The binder covers a patch on a toxin from Cyanobacteriota where a strand near the N-terminus runs into a helix, with a second helix alongside. This surface offers exposed backbone, hydrophobic side chains and several charges. The binder is a nanobody (VHH). All structures and binding outcomes here are computed predictions, and none comes from an assay.

Target sequence: MSQFRISSQAAGDIENIWKYVAQNNSKAADKMFDTLRTTFPKLAKFPQMGKERPELASSLRSFPVKSYLIFYRAIDQGIEIVRILHGSQDIEGIFHDLENTEDE

Starting binder: QVQLVESGGGLVQPGGSLRLSCAASGFTFSDHLMIWVRQAPGKGPEWIAYILSTGKLLRDDSTKGRFTISRDNAKNTLYLQMTSLKPEDTALYYCARAQPNKGDFGYRGPGTQVTVSS

Folding the sequences together gives this model.
């Protein structure tokens, strides 16, 4: 059975998203969290659902959920959720920094 | 200064139940997402469940609903309720927290052994 793992950075992204949405509407924040939570096992079962993003990092894929993008890559027994970012963020800059850190 | 100390493990028969605890100190527990991890002999770590600072769960564990993660922020304690235990659940169980500026969950306790045997 394919599984998913959440990196510590992606876990922080999820907490920040929940807090941001909850500022105005805690029910909307809970709904967003549930939407993200139920999407992860779908991506683990069907990893090719997301769009390949080789311009950001090798083996990286993205999948949209509302205004956010789930970034993930395949691992031996499923997927790893790498980041969850708002579409308005400087995504290329963020992954440029992550790739340099991971290489070093 | 960050300390995580697990307890509640032991020897239990198949079908039994255990409740594991993780006592946290040296940081503001209520601000942090926490996880339970298990590691069986000769295998890599298996992330069981993630729980947000608010108590929200990020995923069901690989045990298909037999294990429930929870937290009590007032007591600085993380819990893992285990039911319908099977021999394949035999492992070292530990709780963990993310390290600052790292991509891992490197702050962890020494773990508590769970052994399921008839």
């Amino acid at each position: 059975m394919s599984q998913f793992r959440i990196s510590s950075q992606a876990a922080g992204d999820i907490e920040n998203i929940w807090k941001y949405v909850a500022q105005n509407n805690s029910k909307a924040a809970d709904k967003m969290f549930d939407t993200l939570r139920t999407t992860f096992p779908k991506l683990a079962k069907f990893p090719q659902m997301g769009k390949e993003r080789p311009e950001l990092a090798s083996s990286l894929r993205s999948f949209p959920v509302k205004s956010y993008l789930i970034f993930y890559r395949a691992i031996d027994q499923g997927i790893e959720i790498v980041r969850i970012l708002h579409g308005s963020q400087d995504i290329e800059g963020i992954f440029h920094d992550l790739e340099n850190t991971e290489d070093e | 200064q960050v300390q995580l100390v697990e307890s509640g493990g032991g020897l239990v028969q198949p079908g039994g139940s255990l409740r594991l605890s993780c006592a946290a100190s040296g940081f503001t527990f209520s601000d942090h997402l926490m996880i339970w991890v298990r590691q069986a002999p000769g295998k890599g770590p298996e992330w069981i469940a993630y729980i947000l600072s608010t108590g929200k769960l990020l995923r069901d564990d690989s045990t298909k609903g037999r294990f429930t993660i929870s937290r009590d922020n007032a007591k600085n304690t993380l819990y893992l309720q285990m039911t319908s235990l099977k021999p394949e659940d035999t492992a070292l169980y530990y709780c963990a927290r993310a390290q600052p500026n790292k991509g891992d969950f490197g702050y962890r306790g020494p773990g508590t052994q769970v052994t399921v045997s008839s």

Numbering is sequential along each chain, with no antibody scheme. At the start, the binder's CDR2 loop reaches from target I6 on the strand to target E15, W18, D30 and F33 on the helices. CDR1 meets target A11, CDR3 meets target S8, and the framework rests against target R5. Each mutant is built on and compared with the reference, meaning the best design so far. Swaps are always in the binder.

## Mutant 1

Given L33A+K56F, the model would expect greatly diminished binding. In the reference, CDR1's L33 rests on target A11, while CDR2's K56 lies against target F33 and forms a salt bridge with target D30. The swaps shorten one side chain and strip the charge from the other. Either could matter, but the mutant cannot be placed reliably on the target.

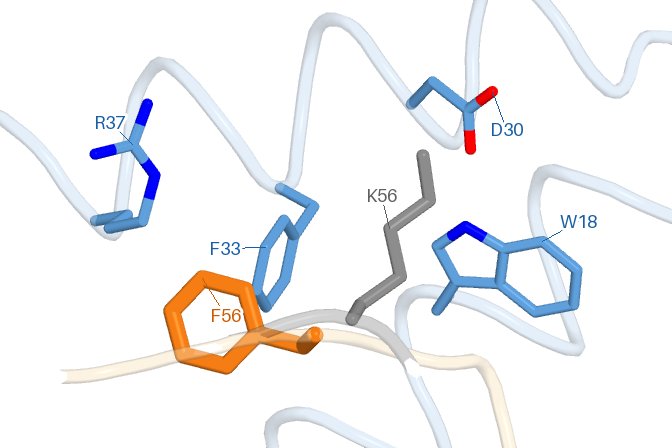
K56F overlaid on the earlier design's pose, with the old side chain gray, the new one orange, and target W18, D30, F33 and R37 blue. Each close-up shows one of several predicted models, with close polar atoms joined by dashes; the text counts only contacts that most of the models share.

## Mutant 2

For D31E+L58P, we'd expect binding to be far weaker than the reference's. D31 in CDR1 only grazes target E15, whereas L58 in CDR2 sits against target I6 and F33. No dependable complex emerges. Proline is the likelier culprit, since it shortens a hydrophobic contact and constrains the backbone, but the pair does not isolate it.

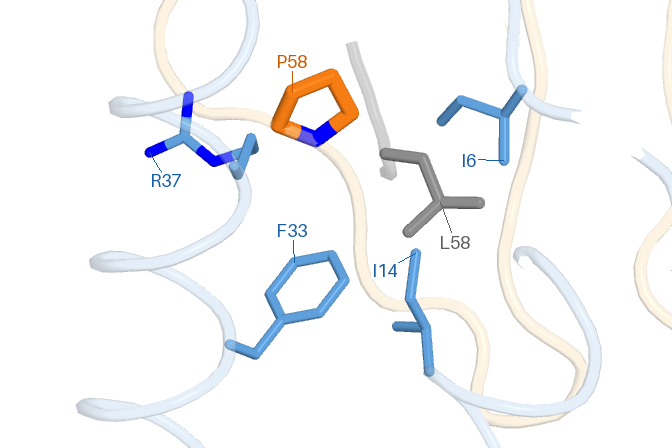
L58P overlaid on the earlier design's pose, near target I6, I14, F33 and R37.

## Mutant 3

Relative to the reference, L33I+Y50W is predicted to bind much worse. Y50 in CDR2 lies against target I6 and hydrogen-bonds to its backbone. Tryptophan is bulkier and lacks the hydroxyl, while isoleucine changes the branching beside target A11. Both could disturb the fit, though the model finds no convincing arrangement to inspect.

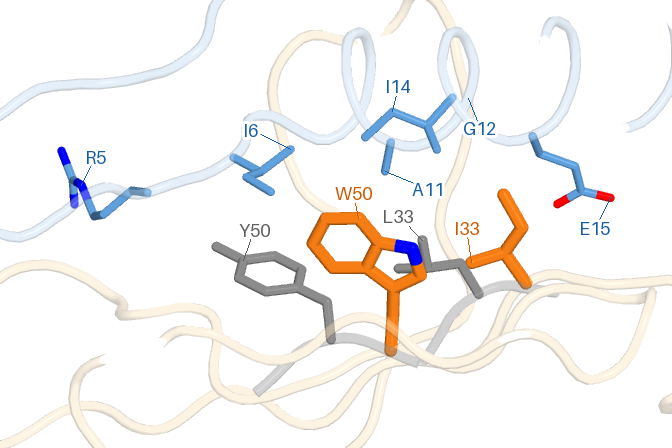
Y50W and L33I with target R5, I6, A11, G12, I14 and E15.

## Mutant 4

A quick pass on L57V+F105Y suggests that it helps predicted binding. Position 57 in CDR2 only brushes target F33 and R37, before and after. In CDR3, F105 rests on target S8; Y105 keeps that contact, extends it to target S7, and hydrogen-bonds to the backbone of target I6 and S7. Binder G103 also gains a bond to the backbone of target S8. The added hydroxyl is a plausible cause, although it is not tested alone. Both swaps enter the reference.

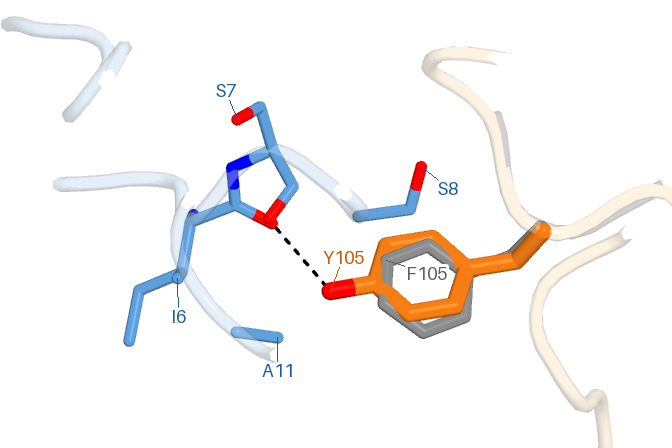
F105Y with target I6, S7, S8 and A11.

## Mutant 5

If the binder is given L58Y+G103E, it is expected to bind the target far worse. L58 now nestles among target I6, F33, R37 and F40, and G103 in CDR3 pairs with the backbone of target S8. Tyrosine may crowd the leucine's pocket, or the new negative charge may be unwelcome. Without a trustworthy pose, neither idea can be checked.

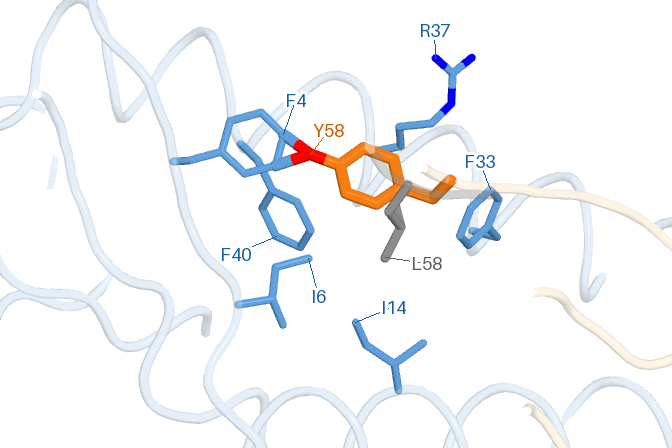
L58Y with target F4, I6, I14, F33, R37 and F40.

## Mutant 6

Given K56R+G103L, the model would expect essentially unaltered binding. R56 preserves the salt bridge to target D30 and the contact with target F33, and also leans on target W18. L103 keeps the backbone bond to target S8 while reaching target S7, L98 and E102. Nearby CDR3 backbone bonds rearrange. The extra contacts bring no clear benefit, so the reference stays.

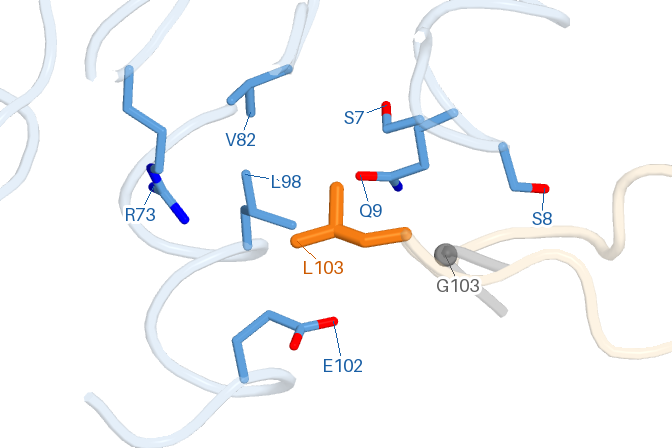
G103L with target S7, S8, Q9, R73, V82, L98 and E102.

## Mutant 7

For S53K+Y105N, we'd expect weaker binding than the reference's. S53 in CDR2 hydrogen-bonds to target E15 through both backbone and side chain. Lysine keeps the backbone bond and makes a salt bridge there, but brings its charge close to target K19. N105 loses the tyrosine's hold on target I6, S7 and S8, and several CDR3 backbone bonds to target S8 go too. These costs may outweigh the salt bridge.

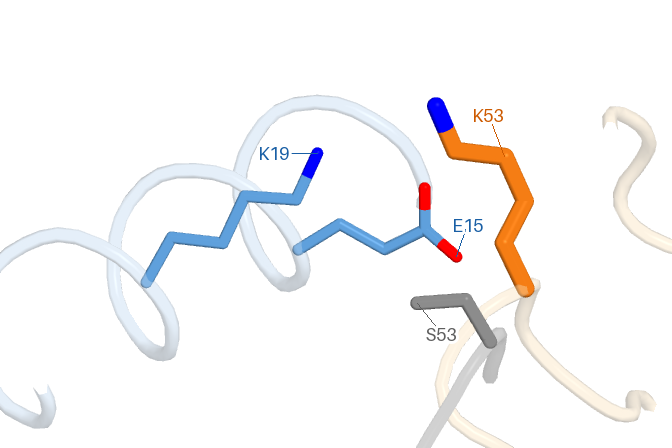
S53K with target E15 and K19.

## Mutant 8

Relative to the reference, L52I is predicted to bind about the same. This CDR2 side chain stays against target E15 and F33 and trades target I14 for W18. The space between the helices appears to accept either aliphatic shape. Leucine is retained.

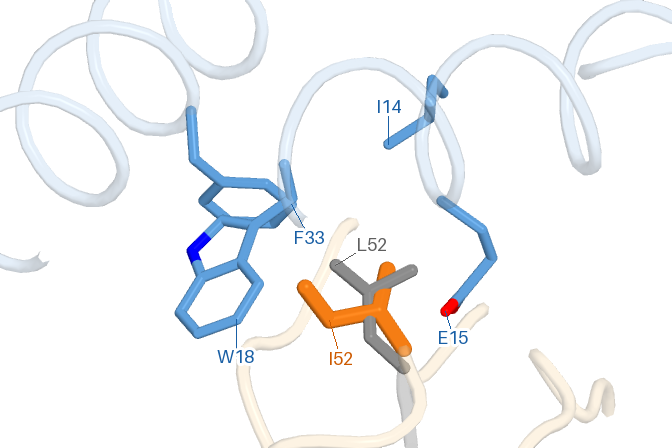
L52I with target I14, E15, W18 and F33.

## Mutant 9

On a quick pass, H32Y+G103R seems to help modelled binding. H32 in CDR1 has no lasting contact, and Y32 only skims target E15. R103 keeps the backbone bond to target S8, although it sits near the like charge of target R73. Elsewhere, binder L33 reaches target E15, and binder Q99 and K102 gain backbone bonds to target S8 and Q9 respectively, while other CDR3 bonds lapse. The contacts do not clearly explain the gain. Both swaps are carried forward.

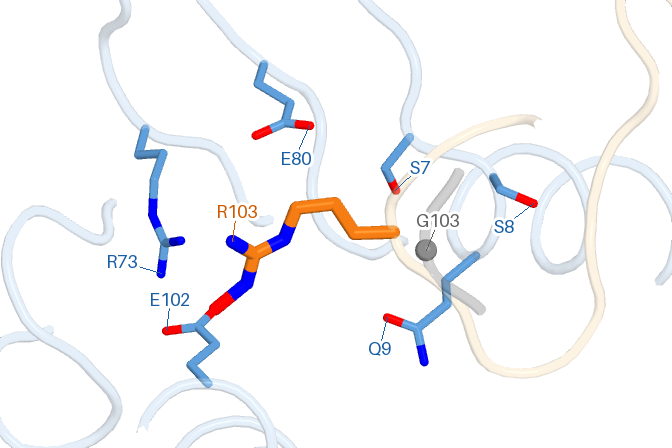
G103R with target S7, S8, Q9, R73, E80 and E102.

## Mutant 10

With Y105Q, the binder is expected to bind the target much worse. Y105 lies along target I6, S7 and S8 and bonds to the backbone of target I6. Glutamine makes no persistent contact, and binder R103 loses its bond to target S8. A flexible polar group evidently cannot replace the ring, which may also hold the rest of CDR3 in place.

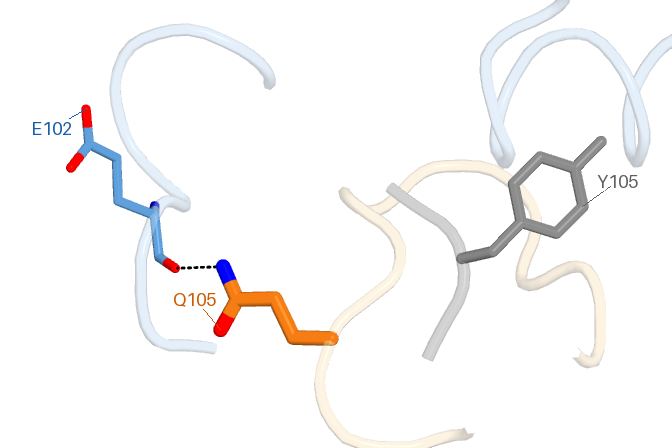
Y105Q with target E102, the old binder overlaid on the new pose.

## Mutant 11

Given Y50V+S53D, the model would expect sharply diminished binding. Valine lacks the ring that rests on target R5 and I6 and the hydroxyl that can bond to the strand. Aspartate puts a negative charge where serine bonds to the acidic target E15. Both are plausible liabilities, but the mutant's placement is too uncertain to separate them.

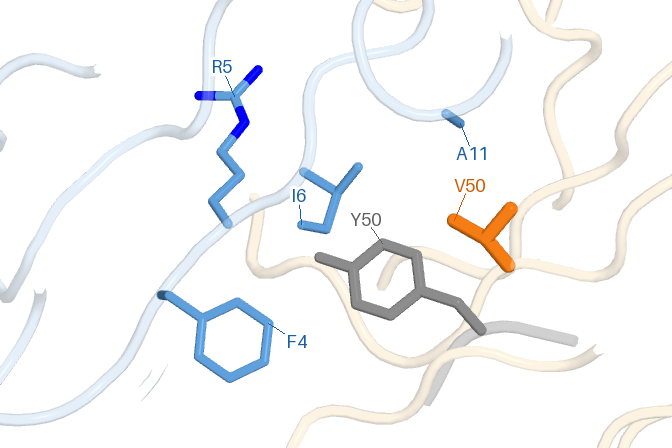
Y50V with target F4, R5, I6 and A11.

## Mutant 12

For Y50H, we'd expect binding to be weaker than the reference's. Histidine keeps the contacts with target R5 and I6, including the backbone bond, and adds target F4. Binder D104 even gains a salt bridge to target R5. However, binder L33 leaves target E15, and binder D60 loses a bond to the backbone of target F4. The smaller ring may seat the binder differently, though the contacts give no clear reason.

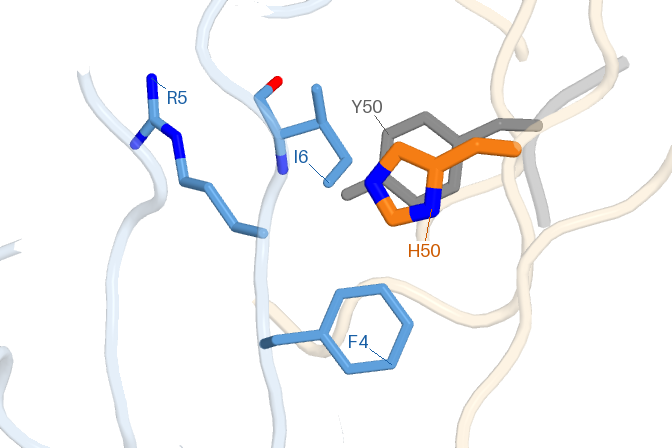
Y50H with target F4, R5 and I6.

## Mutant 13

Relative to the reference, Y50W is predicted to bind less well. The larger ring covers target F4, R5 and I6 but gives up the hydrogen bond to the strand. Taken with the histidine result, this suggests that the site prefers tyrosine's particular combination of shape and hydrogen-bonding reach.

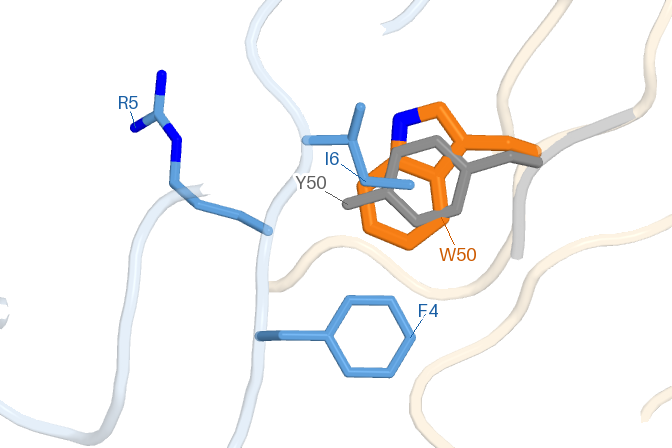
Y50W with target F4, R5 and I6.

## Mutant 14

A quick look at L33T suggests a gain in predicted binding. Leucine simply lies against target A11 and E15. Threonine keeps the contact with target A11 and hydrogen-bonds to target E15 through both its side chain and its backbone. Binder Y105 regains its bond to target S7, while binder L58 slips off target I6. A small hydroxyl-bearing residue plausibly suits the carboxylate better than a hydrocarbon does. This mutant becomes the reference.

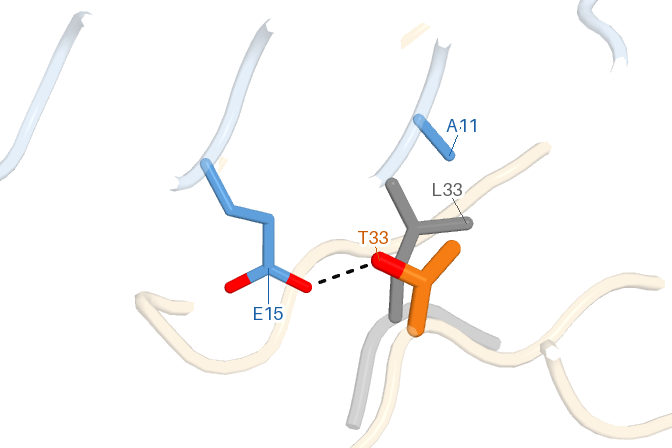
L33T with target A11 and E15.

## Mutant 15

If the binder is given L52H, it is expected to bind the target worse. Histidine adds a hydrogen bond to target E15 and touches target W18, but loses leucine's contact with target I14. Among other shifts, binder K56 loses its salt bridge to target D30 and its contact with target W18. A polar ring may fit poorly in a space that accepts leucine or isoleucine.

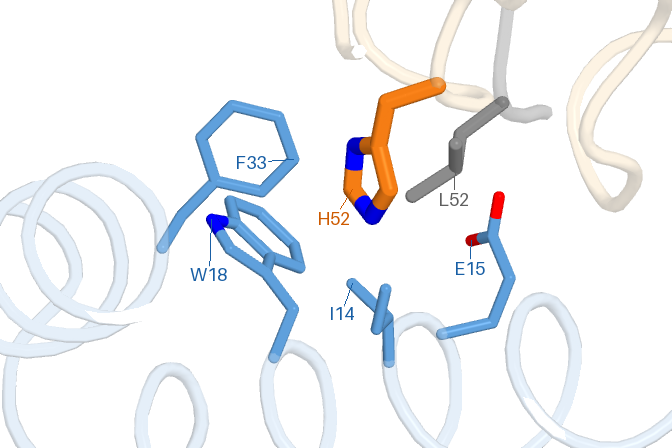
L52H with target I14, E15, W18 and F33.

## Mutant 16

Given R103Y, the model would expect little change in binding. Tyrosine keeps the backbone bond to target S8, removes the like charge near target R73, touches target S7 and hydrogen-bonds to target E80. That these apparent gains make no difference suggests the backbone matters more here than the side chain. R103 stays in the reference.

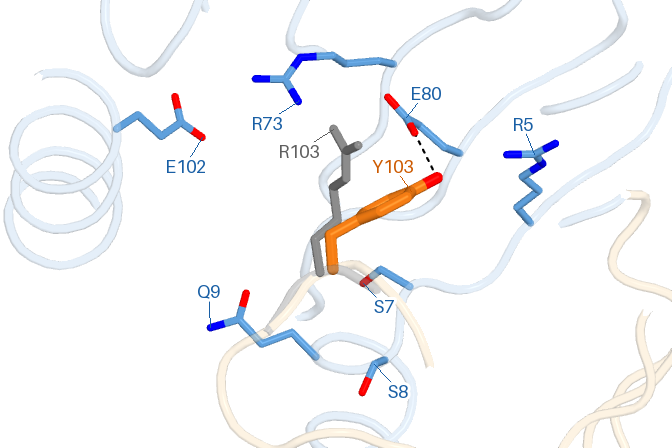
R103Y with target R5, S7, S8, Q9, R73, E80 and E102.

## Mutant 17

For S53N+L58V, we'd expect far weaker binding than the reference's. S53 bonds to target E15, and L58 fits against target F33, R37 and F40. Asparagine may be too large for the first role, or valine too short for the second. The model settles on no reliable complex, so the cause remains open.

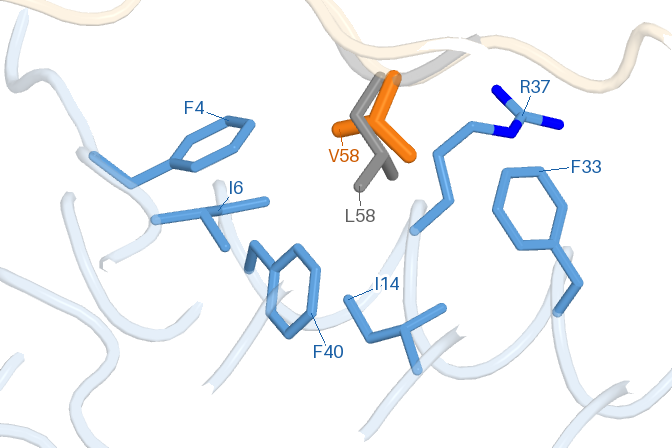
L58V with target F4, I6, I14, F33, R37 and F40.

## Mutant 18

Relative to the reference, T33L+N101G is predicted to bind more weakly. In CDR3, glycine turns a glancing contact with target Q9 into a backbone hydrogen bond. Leucine at 33 still meets target A11 but forfeits the hydrogen bonds to target E15. That loss is the likely cause, since L33T alone is favorable, though the glycine may contribute. Neither swap is kept.

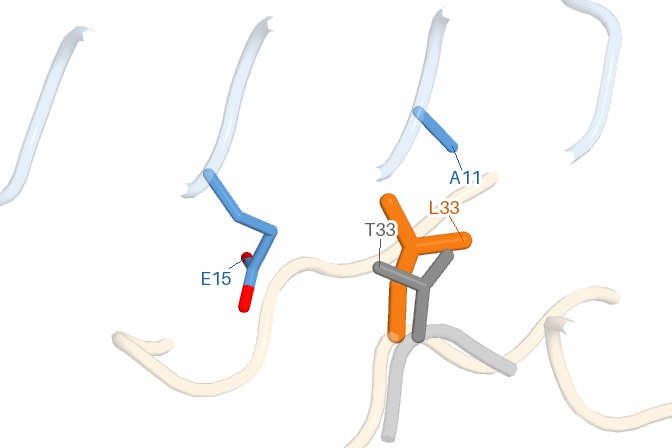
T33L with target A11 and E15.

## The overall best design

Mutant 14 is the best design, carrying H32Y+L33T+L57V+G103R+F105Y relative to the start. It is predicted to bind far better than the starting binder, and its interface is modelled with confidence.

Final binder: QVQLVESGGGLVQPGGSLRLSCAASGFTFSDYTMIWVRQAPGKGPEWIAYILSTGKVLRDDSTKGRFTISRDNAKNTLYLQMTSLKPEDTALYYCARAQPNKRDYGYRGPGTQVTVSS

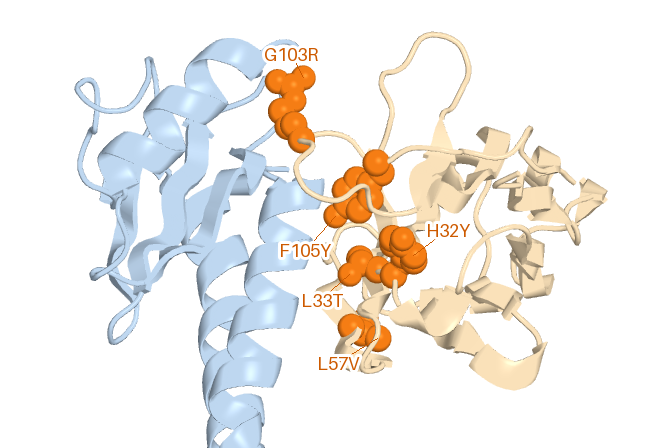
The whole final complex, with the target pale blue, the binder pale orange and the side chains that differ from the start as orange spheres.

## What this target wants

Along the target's strand and the turn into its first helix, the predictions favor tyrosines at binder positions 50 and 105, which combine ring packing with hydrogen bonds to exposed backbone. Binder W47 adds a contact with target R5, and the CDR3 backbone engages target S8 and Q9, leaving some freedom in the side chain at binder 103.

On the helices, they favor small hydroxyl-bearing residues around target E15, namely binder T33 and S53. Around target F33 they favor aliphatic ones: leucine or isoleucine at binder 52 and leucine at 58. Lysine or arginine at binder 56 pairs with target D30. The evidence for 53, 56 and 58 comes only from paired swaps and is less certain.

The predictions argue against replacing the tyrosine at binder 50, even with another ring, and against an amide at 105, histidine at 52 or a return to leucine at 33. More tentatively, they discourage larger or charged residues at 53, removing the positive charge at 56, and reshaping the leucine at 58.